# Shaping a nanobody against an HMA domain

Let's begin with the starting design, a 121-residue nanobody that sits across a helix and a neighbouring strand of its target, an HMA domain-containing protein from Actinomycetes.

Target sequence: MAEQTFSVDGLRCAGCVETVTNALTALQRVNSVAVDLDADGPSTVRISADVELTREQVQAALSGSGDFSVVGQG

Starting nanobody: QVQLVESGGGSVQAGGSLRLSCAASGVTDSYFSNGWFRQAPGKQREFVAAIFFISGRIYYADSVKGRFTITRDNAKNTMYLQMDSLKPEDTAVYYCNANLRDYDGRIYAYWGQGTQVTVSS

Folding the sequences together gives this model.
Amino acid sequence: MAEQTFSVDGLRCAGCVETVTNALTALQRVNSVAVDLDADGPSTVRISADVELTREQVQAALSGSGDFSVVGQG
Amino acid sequence: QVQLVESGGGSVQAGGSLRLSCAASGVTDSYFSNGWFRQAPGKQREFVAAIFFISGRIYYADSVKGRFTITRDNAKNTMYLQMDSLKPEDTAVYYCNANLRDYDGRIYAYWGQGTQVTVSS
């Protein structure tokens, strides 16, 4: 399994981290998630999964949970 | 090893009630969240309800608000989903989910094997 890193804009508080984490752990084949919250800019989201996730898959999962935008990978 | 075992599923007529249980064993890390998801045939797994332990907040999907209630017995490490006013569209396999926080702050997802709920019209 490989870890992927995404930059996600829109995370401003602990409640956002909770909903983002809940949405991402629910994606198929996702084993774990780590969020490094940055209230002043994009937050770093690290995802461990058994399959490679696309930026589009991550964005779709987050869009159901609020105004969150994937703005980068890596 | 973490194990989640769902129970309480079954068949019921529309308007009826069911209560699901999820017993957790082997939990040594802290809970981040504990919740329920469901999956109907040919559909993506969808969120139903969750308890978040840092904020203490409980969230429900709009489709179940006012009909479903999530609770937890901390002493028994068991989570429940009370499902009232059931509709045929609630028919799905219901999965228990526990998201546990490791000492490094990473959140690991654990899932039960699911329990079938069938609601007849």
């Amino acid at each position: 399994m490989a870890e992927q890193t995404f930059s996600v804009d829109g995370l401003r508080c602990a409640g956002c981290v909770e909903t983002v984490t809940n949405a991402l752990t629910a994606l198929q084949r996702v084993n774990s998630v780590a969020v490094d919250l940055d209230a002043d800019g994009p937050s770093t989201v690290r995802i461990s999964a058994d399959v490679e996730l696309t930026r589009e898959q991550v964005q779709a999962a987050l869009s159901g949970s609020g105004d969150f935008s994937v703005v980068g990978q890596g | 090893q973490v194990q989640l075992v769902e129970s309480g599923g079954g068949s019921v007529q529309a308007g009826g009630s069911l209560r699901l249980s999820c017993a957790a064993s082997g939990v040594t890390d802290s809970y981040f969240s504990n919740g329920w998801f469901r999956q109907a045939p040919g559909k993506q797994r969808e969120f139903v309800a969750a308890i978040f332990f840092i904020s203490g907040r409980i969230y429900y999907a709009d489709s179940v608000k006012g009909r479903f209630t999530i609770t937890r017995d901390n002493a028994k490490n068991t989570m429940y989903l009370q499902m009232d006013s059931l509709k045929p569209e609630d028919t799905a396999v219901y999965y228990c989910n526990a998201n546990l926080r490791d000492y490094d702050g990473r959140i690991y997802a654990y899932w039960g094997q699911g329990t079938q709920v069938t609601v007849s019209s």

Residues are numbered sequentially along each chain, without an antibody numbering scheme. Every structure and binding effect here is computed, and none has been measured.

Along the target's helix, the nanobody's F32 in CDR1 covers E18 and T21. From CDR2, F52 lies against E18 and N22, S55 hydrogen-bonds to E18, and Y59 touches T19. Framework residues F37, R45 and W111 gather around the target's A26.

CDR3 spans helix and strand. Its N99 hydrogen-bonds to the target's T25, while I107 and A109 make backbone hydrogen bonds with the target's V33 and N31. Its R106 forms a salt bridge with the target's E3 but also lies near the target's positive R46.

Each candidate mutates the nanobody and is compared with the reference, the best design up to that point.

## 1. S55H and A109Y

Together, S55H and A109Y are predicted to diminish binding sharply, and the model cannot place the nanobody reliably. Serine bonded to the target's E18, and alanine fitted against its T25. Both replacements are bulkier, so crowding is plausible at either site.

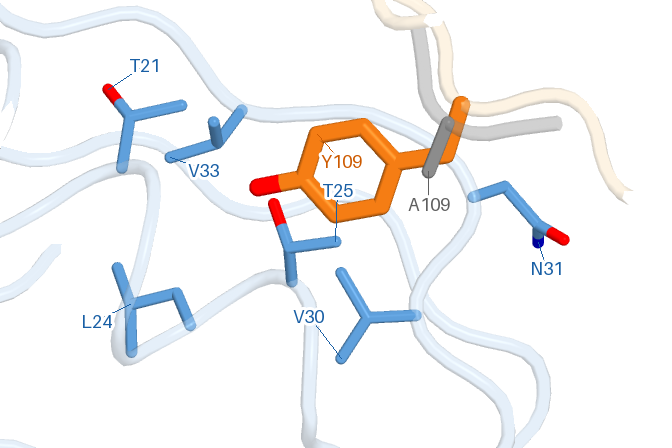
A109Y near target residues T21, T25 and N31, with the old side chain gray, the new one orange and the target's residues blue. Throughout, dashed lines are the polar contacts of just the one model drawn; the text counts only contacts that most of the models share.

## 2. F32L and F52Y

With F32L and F52Y, computed binding goes far down. The two phenylalanines covered the target's E18, T21 and N22. One loses its ring and the other gains a hydroxyl, but with no trustworthy complex to inspect, we cannot say which matters more.

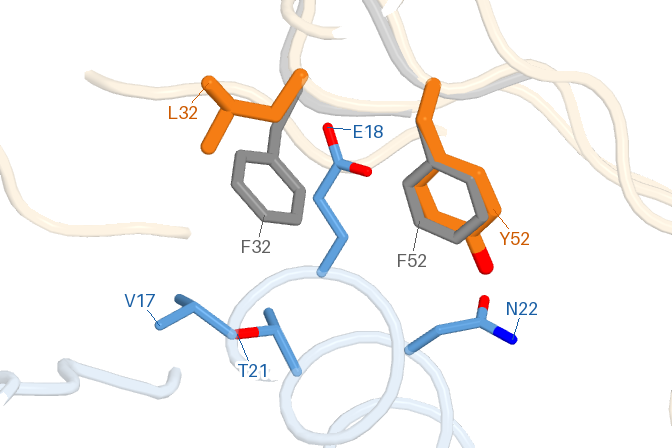
F32L and F52Y laid onto the earlier design's pose, beside target residues V17, E18, T21 and N22.

## 3. R106E and A109P

The CDR3 pair R106E and A109P is predicted to boost binding. Glutamate keeps the hydrogen bond to the target's S32 and ends the like-charge pairing with R46, though it gives up the E3 salt bridge and now sits near that negative charge. Proline still rests against the target's T25 but, having no backbone NH, loses the bond to N31.

Relief from the target's R46, or a stiffer loop, may outweigh those losses. We cannot separate the two mutations, and both enter the reference.

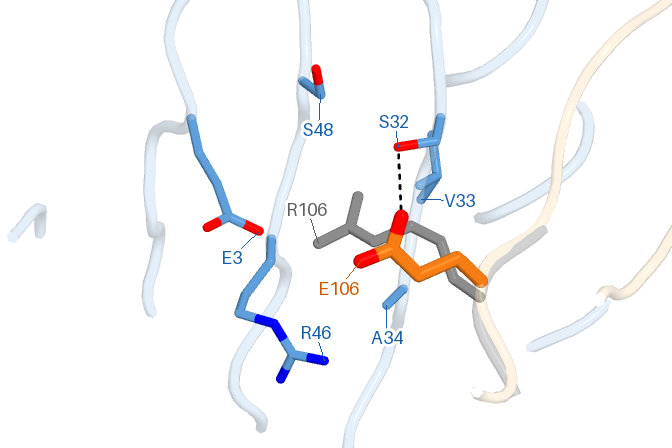
R106E among target residues E3, S32, A34 and R46.

## 4. I107R

On its own, I107R is predicted to be strongly deleterious, and no dependable binding mode emerges. Isoleucine leaned on the target's T21 while its backbone paired with V33. A long, charged side chain probably suits this snug spot between helix and strand poorly.

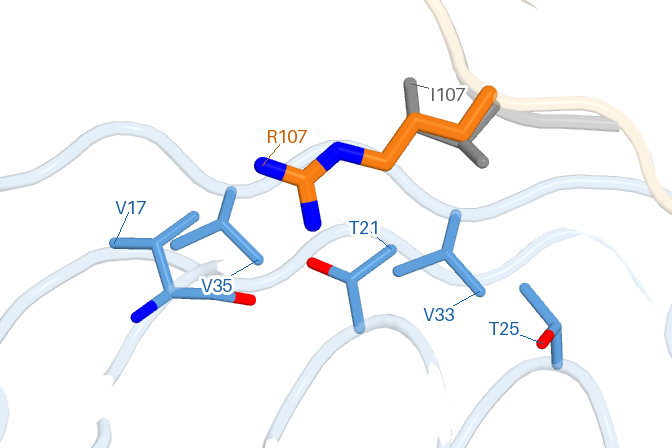
I107R laid onto the earlier design's pose, near target residues V17, T21 and V33.

## 5. F32I and P109T

Computed binding drops steeply with F32I and P109T, and the nanobody docks differently. Position 32 had covered the target's E18 and T21 and now has no lasting contact. Position 109 leaves the target's T25 for S32. Both lose their hold on the helix, though either mutation could have caused the move.

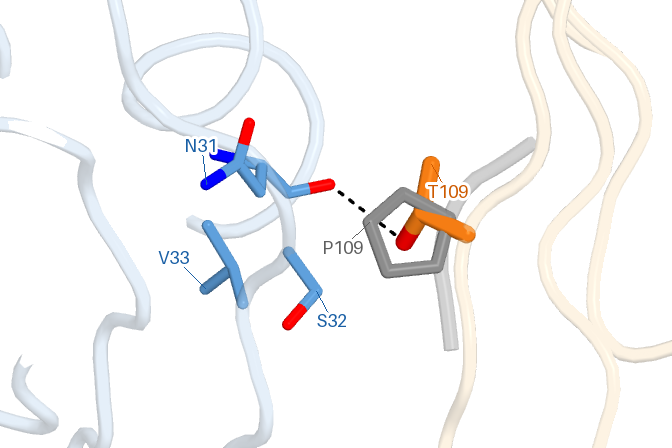
P109T, with the old binder laid onto the new pose, near target residues N31, S32 and V33.

## 6. I58T and E106R

Combining I58T with E106R is predicted to diminish binding greatly. Position 58, in CDR2, stays clear of the target before and after. The restored arginine loses glutamate's bond to the target's S32 and does not recover its original salt bridge. The nanobody shifts, and its S55 loses the backbone bond to the target's E18. This is consistent with a preference for glutamate at 106, but I58T could also contribute.

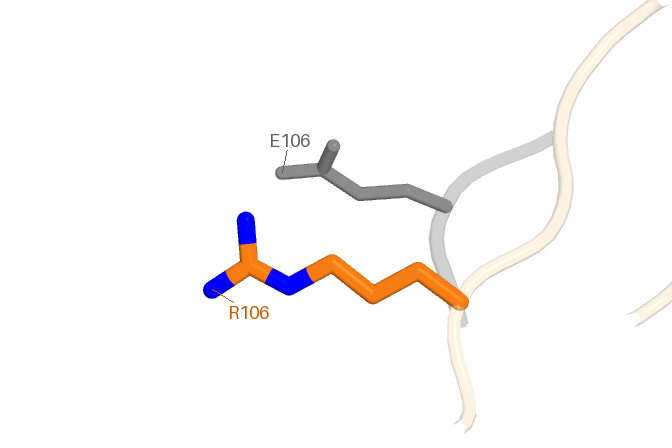
E106R, with the old binder laid onto the new pose and no target residue close enough to be drawn.

## 7. F52W and S55R

For F52W with S55R, the prediction is a large loss of binding, and the placement becomes uncertain. Arginine might seem a natural partner for the target's E18, but serine already bonded to it through both backbone and side chain. Enlarging two neighbouring CDR2 residues may spoil that close fit.

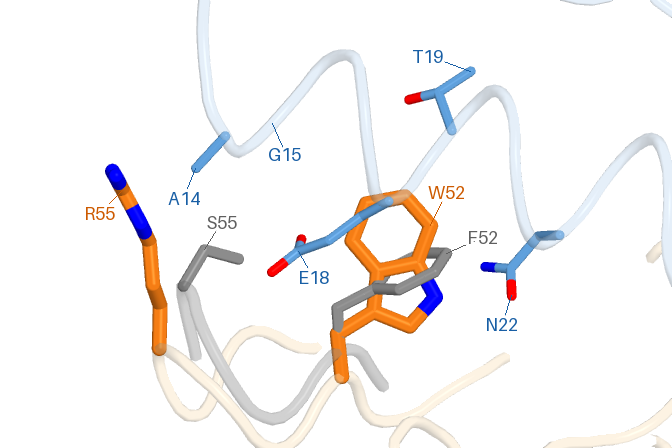
F52W and S55R beside target residues A14, G15, E18, T19 and N22.

## 8. Y59H and I107W

Y59H and I107W send computed binding far down, leaving no credible docking. Tyrosine touched the target's T19, and isoleucine lay against its T21. Tryptophan is hydrophobic too, but may be too large to let the backbone pair with the target's V33. The histidine's share is unknown.

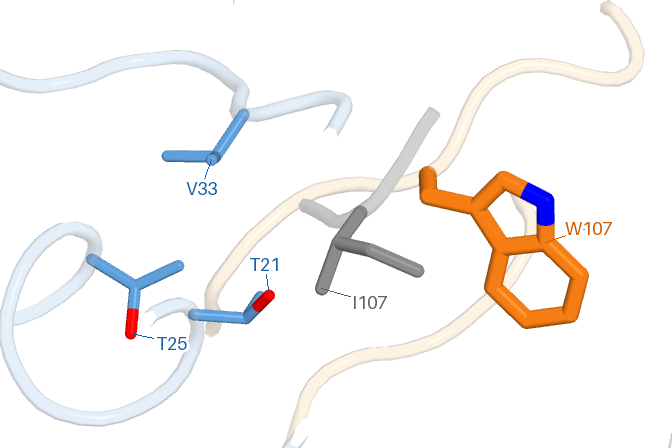
I107W laid onto the earlier design's pose, near target residues T21, T25 and V33.

## 9. F52Y and S55F

This candidate, F52Y with S55F, is predicted to be highly deleterious. Tyrosine keeps the contacts with the target's E18 and N22 and even adds a hydrogen bond to N22. Phenylalanine at 55 reaches the target's A14, but serine's hydrogen bonds to E18 are gone. That looks like the costlier change, although the pair cannot prove it.

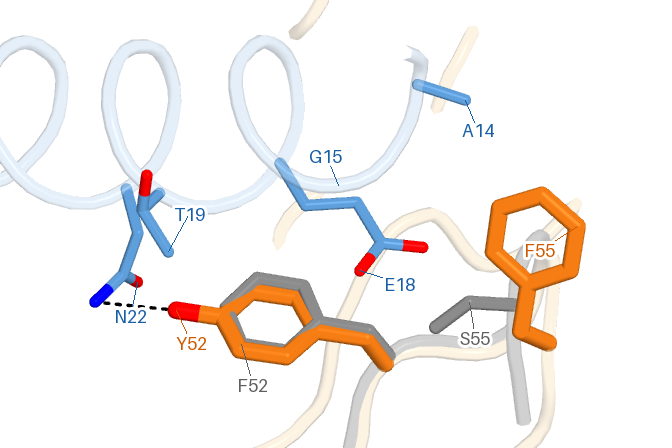
F52Y and S55F near target residues A14, E18 and N22.

## 10. F52V

F52V alone is predicted to diminish binding severely, and the model no longer settles on a convincing complex. Short, branched valine probably cannot span the target's E18 and N22, a helical turn apart, as the phenylalanine ring did.

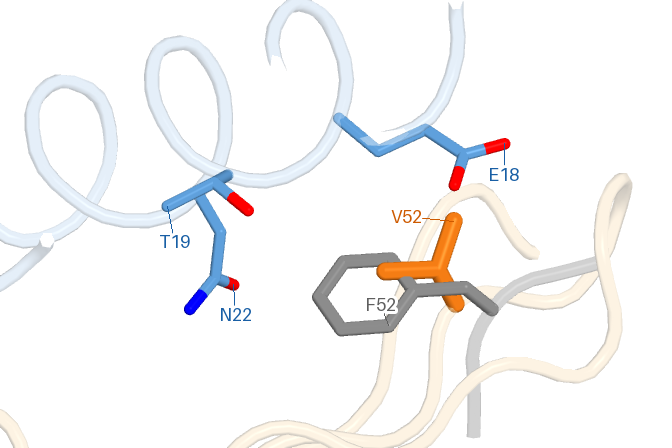
F52V beside target residues E18, T19 and N22.

## 11. N99L

Computed binding goes up with N99L in CDR3. Asparagine touched the target's T25 and hydrogen-bonded to it. Leucine gives up the bond but nestles against both T21 and T25. Threonine offers a methyl group as well as a hydroxyl, so a broader nonpolar contact may be worth more here than the polar one. L99 joins the reference.

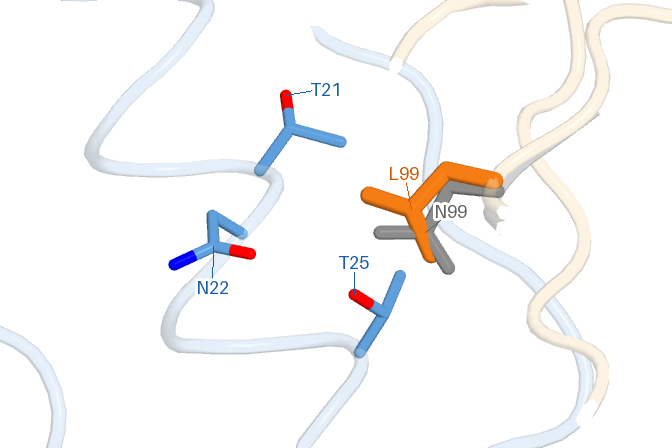
N99L beside target residues T21, N22 and T25.

## 12. F53H and L99G

The pairing of F53H with L99G is predicted to weaken binding greatly and yields no reliable placement. In CDR2, F53 only grazed the target's E18, whereas L99 covered its T21 and T25. Glycine removes that side chain and may loosen the loop, making it the likelier cause, though it is not tested alone.

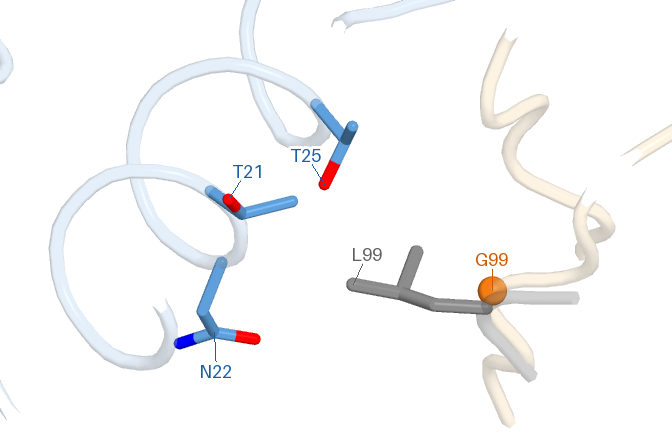
L99G laid onto the earlier design's pose, near target residues T21, N22 and T25.

## 13. Y59E and Y108V

Y59E together with Y108V is predicted to be beneficial. By now Y59 has no persistent target contact, and neither does the glutamate replacing it. At 108, tyrosine lay against the target's S32, while valine only brushes N31 and S32.

The visible gain is elsewhere. The nanobody's R57, in CDR2, now forms a salt bridge with the target's E18, rests against G15 and hydrogen-bonds to its backbone. The mutations may let R57 settle there, but their own contacts do not explain how. Both pass into the reference.

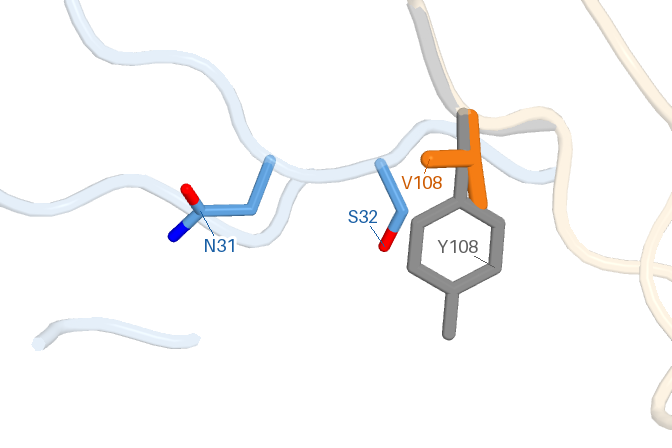
Y108V beside target residues N31 and S32.

## 14. F52T and I107V

With F52T and I107V, predicted binding falls a long way. Valine preserves the contacts with the target's T21 and V33. Threonine hydrogen-bonds to the target's E18 but no longer reaches N22. The nanobody's framework residue F47 also loses N22, and its R57 loses the E18 salt bridge. The pattern points toward position 52, without clearing the valine.

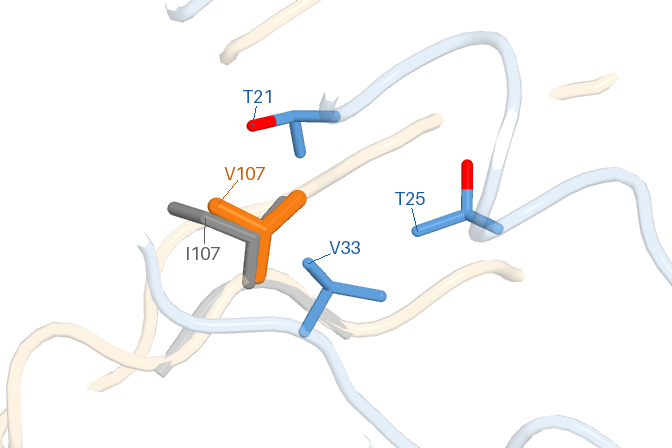
I107V near target residues T21, T25 and V33.

## 15. F52L

F52L is predicted to be strongly deleterious. Leucine keeps the target's E18 but lets go of N22. The nanobody's S33 and L99 pick up N22, while its F47 loses that residue and its R57 leaves the target's G15. Hydrophobicity alone is apparently not enough at 52.

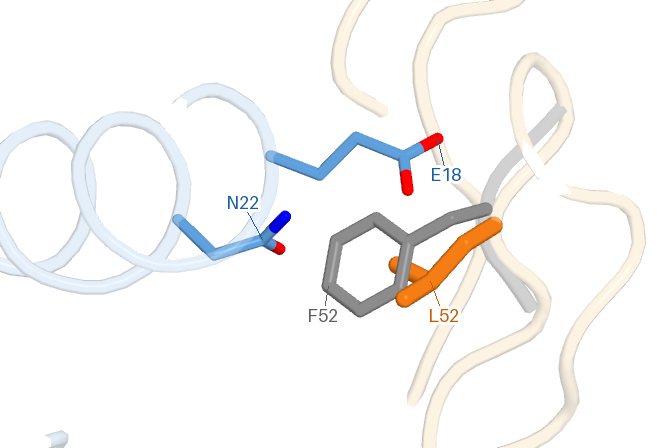
F52L beside target residues E18 and N22.

## 16. F52V and N97G

Computed binding goes down heavily with F52V and N97G, and the docking is unreliable. Phenylalanine bridged the target's E18 and N22, while N97 in CDR3 made only glancing contact with N22. F52V alone had a similar effect earlier, so we learn little about glycine except that it offers no rescue.

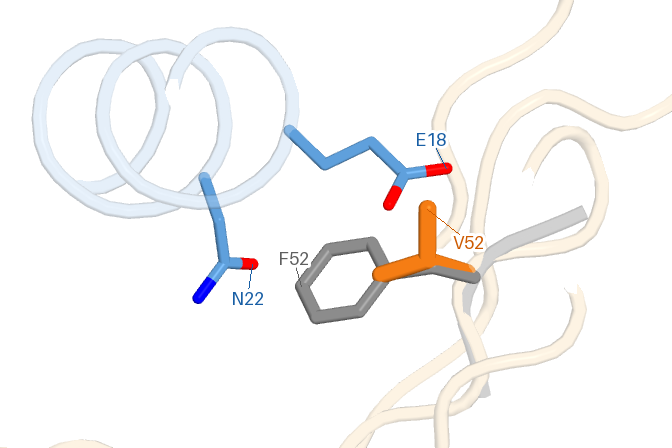
F52V laid onto the earlier design's pose, beside target residues E18 and N22.

## 17. F52W

By itself, F52W is predicted to diminish binding substantially. Tryptophan still covers the target's E18 and N22, and the nanobody's L99 gains contact with N22. But F47 loses the target's N22, and R57 loses its packing against G15 and a hydrogen bond to T19. As with leucine, a change of shape at 52 seems to unsettle the neighbours.

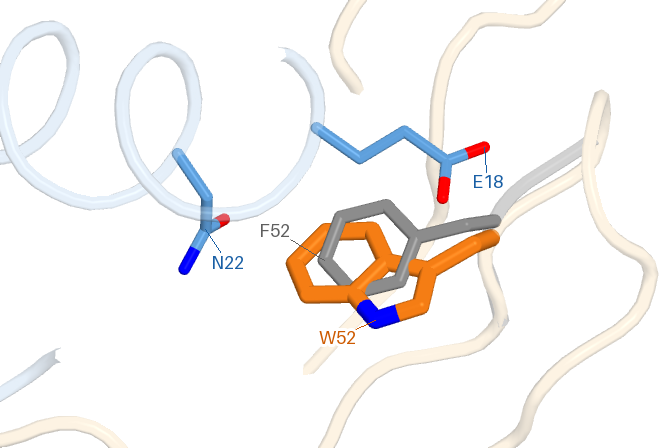
F52W beside target residues E18 and N22.

## 18. S55T and I107E

S55T with I107E brings a large drop in computed binding. Threonine keeps the hydrogen bonds to the target's E18 and adds packing against A14 and E18. Glutamate retains the contacts with the target's T21 and V33. The contacts therefore do not explain the result, although partly burying a charge at 107 could be costly.

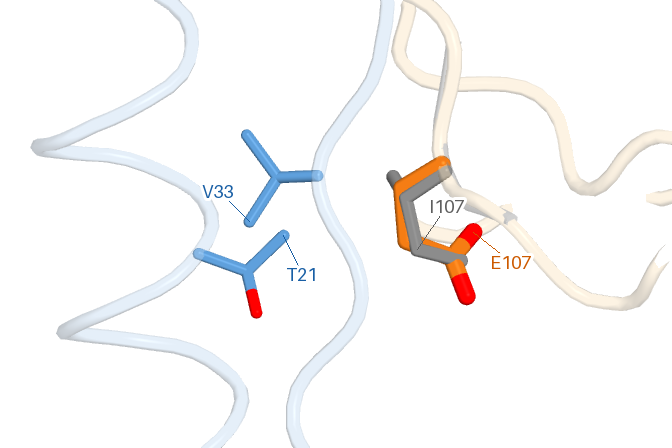
I107E near target residues T21 and V33.

## What this target wants

The best design overall is candidate 13, carrying Y59E, N99L, R106E, Y108V and A109P. It is predicted to bind far better than the start, with a confidently modelled interface.

Final nanobody: QVQLVESGGGSVQAGGSLRLSCAASGVTDSYFSNGWFRQAPGKQREFVAAIFFISGRIEYADSVKGRFTITRDNAKNTMYLQMDSLKPEDTAVYYCNALLRDYDGEIVPYWGQGTQVTVSS

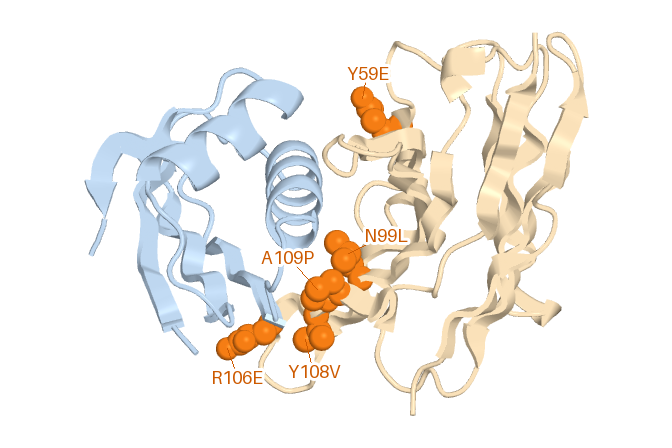
The whole final complex, with the target pale blue, the binder pale orange and side chains that differ from the start as orange spheres.

Along the target's helix, the predictions favor nonpolar cover: the nanobody's F32 over V17, E18 and T21, its L99 over T21 and T25, and its P109 against T25. Phenylalanine is clearly preferred at 52, where valine, leucine and tryptophan each lower computed binding on their own. The framework completes this face, with F47 at the target's N22 and F37, R45 and W111 around its A26.

The target's E18 is the polar anchor. The favored arrangement holds it with the nanobody's I54 backbone, a small hydrogen-bonding S55 and a positive R57, which also reaches the target's G15 and T19.

At the strand, the predictions favor the nanobody's hydrophobic I107, resting on the target's T21 and pairing with its V33 backbone. They also favor glutamate at 106, which in the final model bonds to the target's S32 and forms a salt bridge with R46, despite E3 nearby. The support for E106, P109, E59 and V108 comes only from paired mutations.

The predictions argue against reshaping F52 or putting arginine at 107. More tentatively, they discourage other charges or extra bulk at 107, large side chains at 55, losing the ring at 32 and stripping the side chain from 99.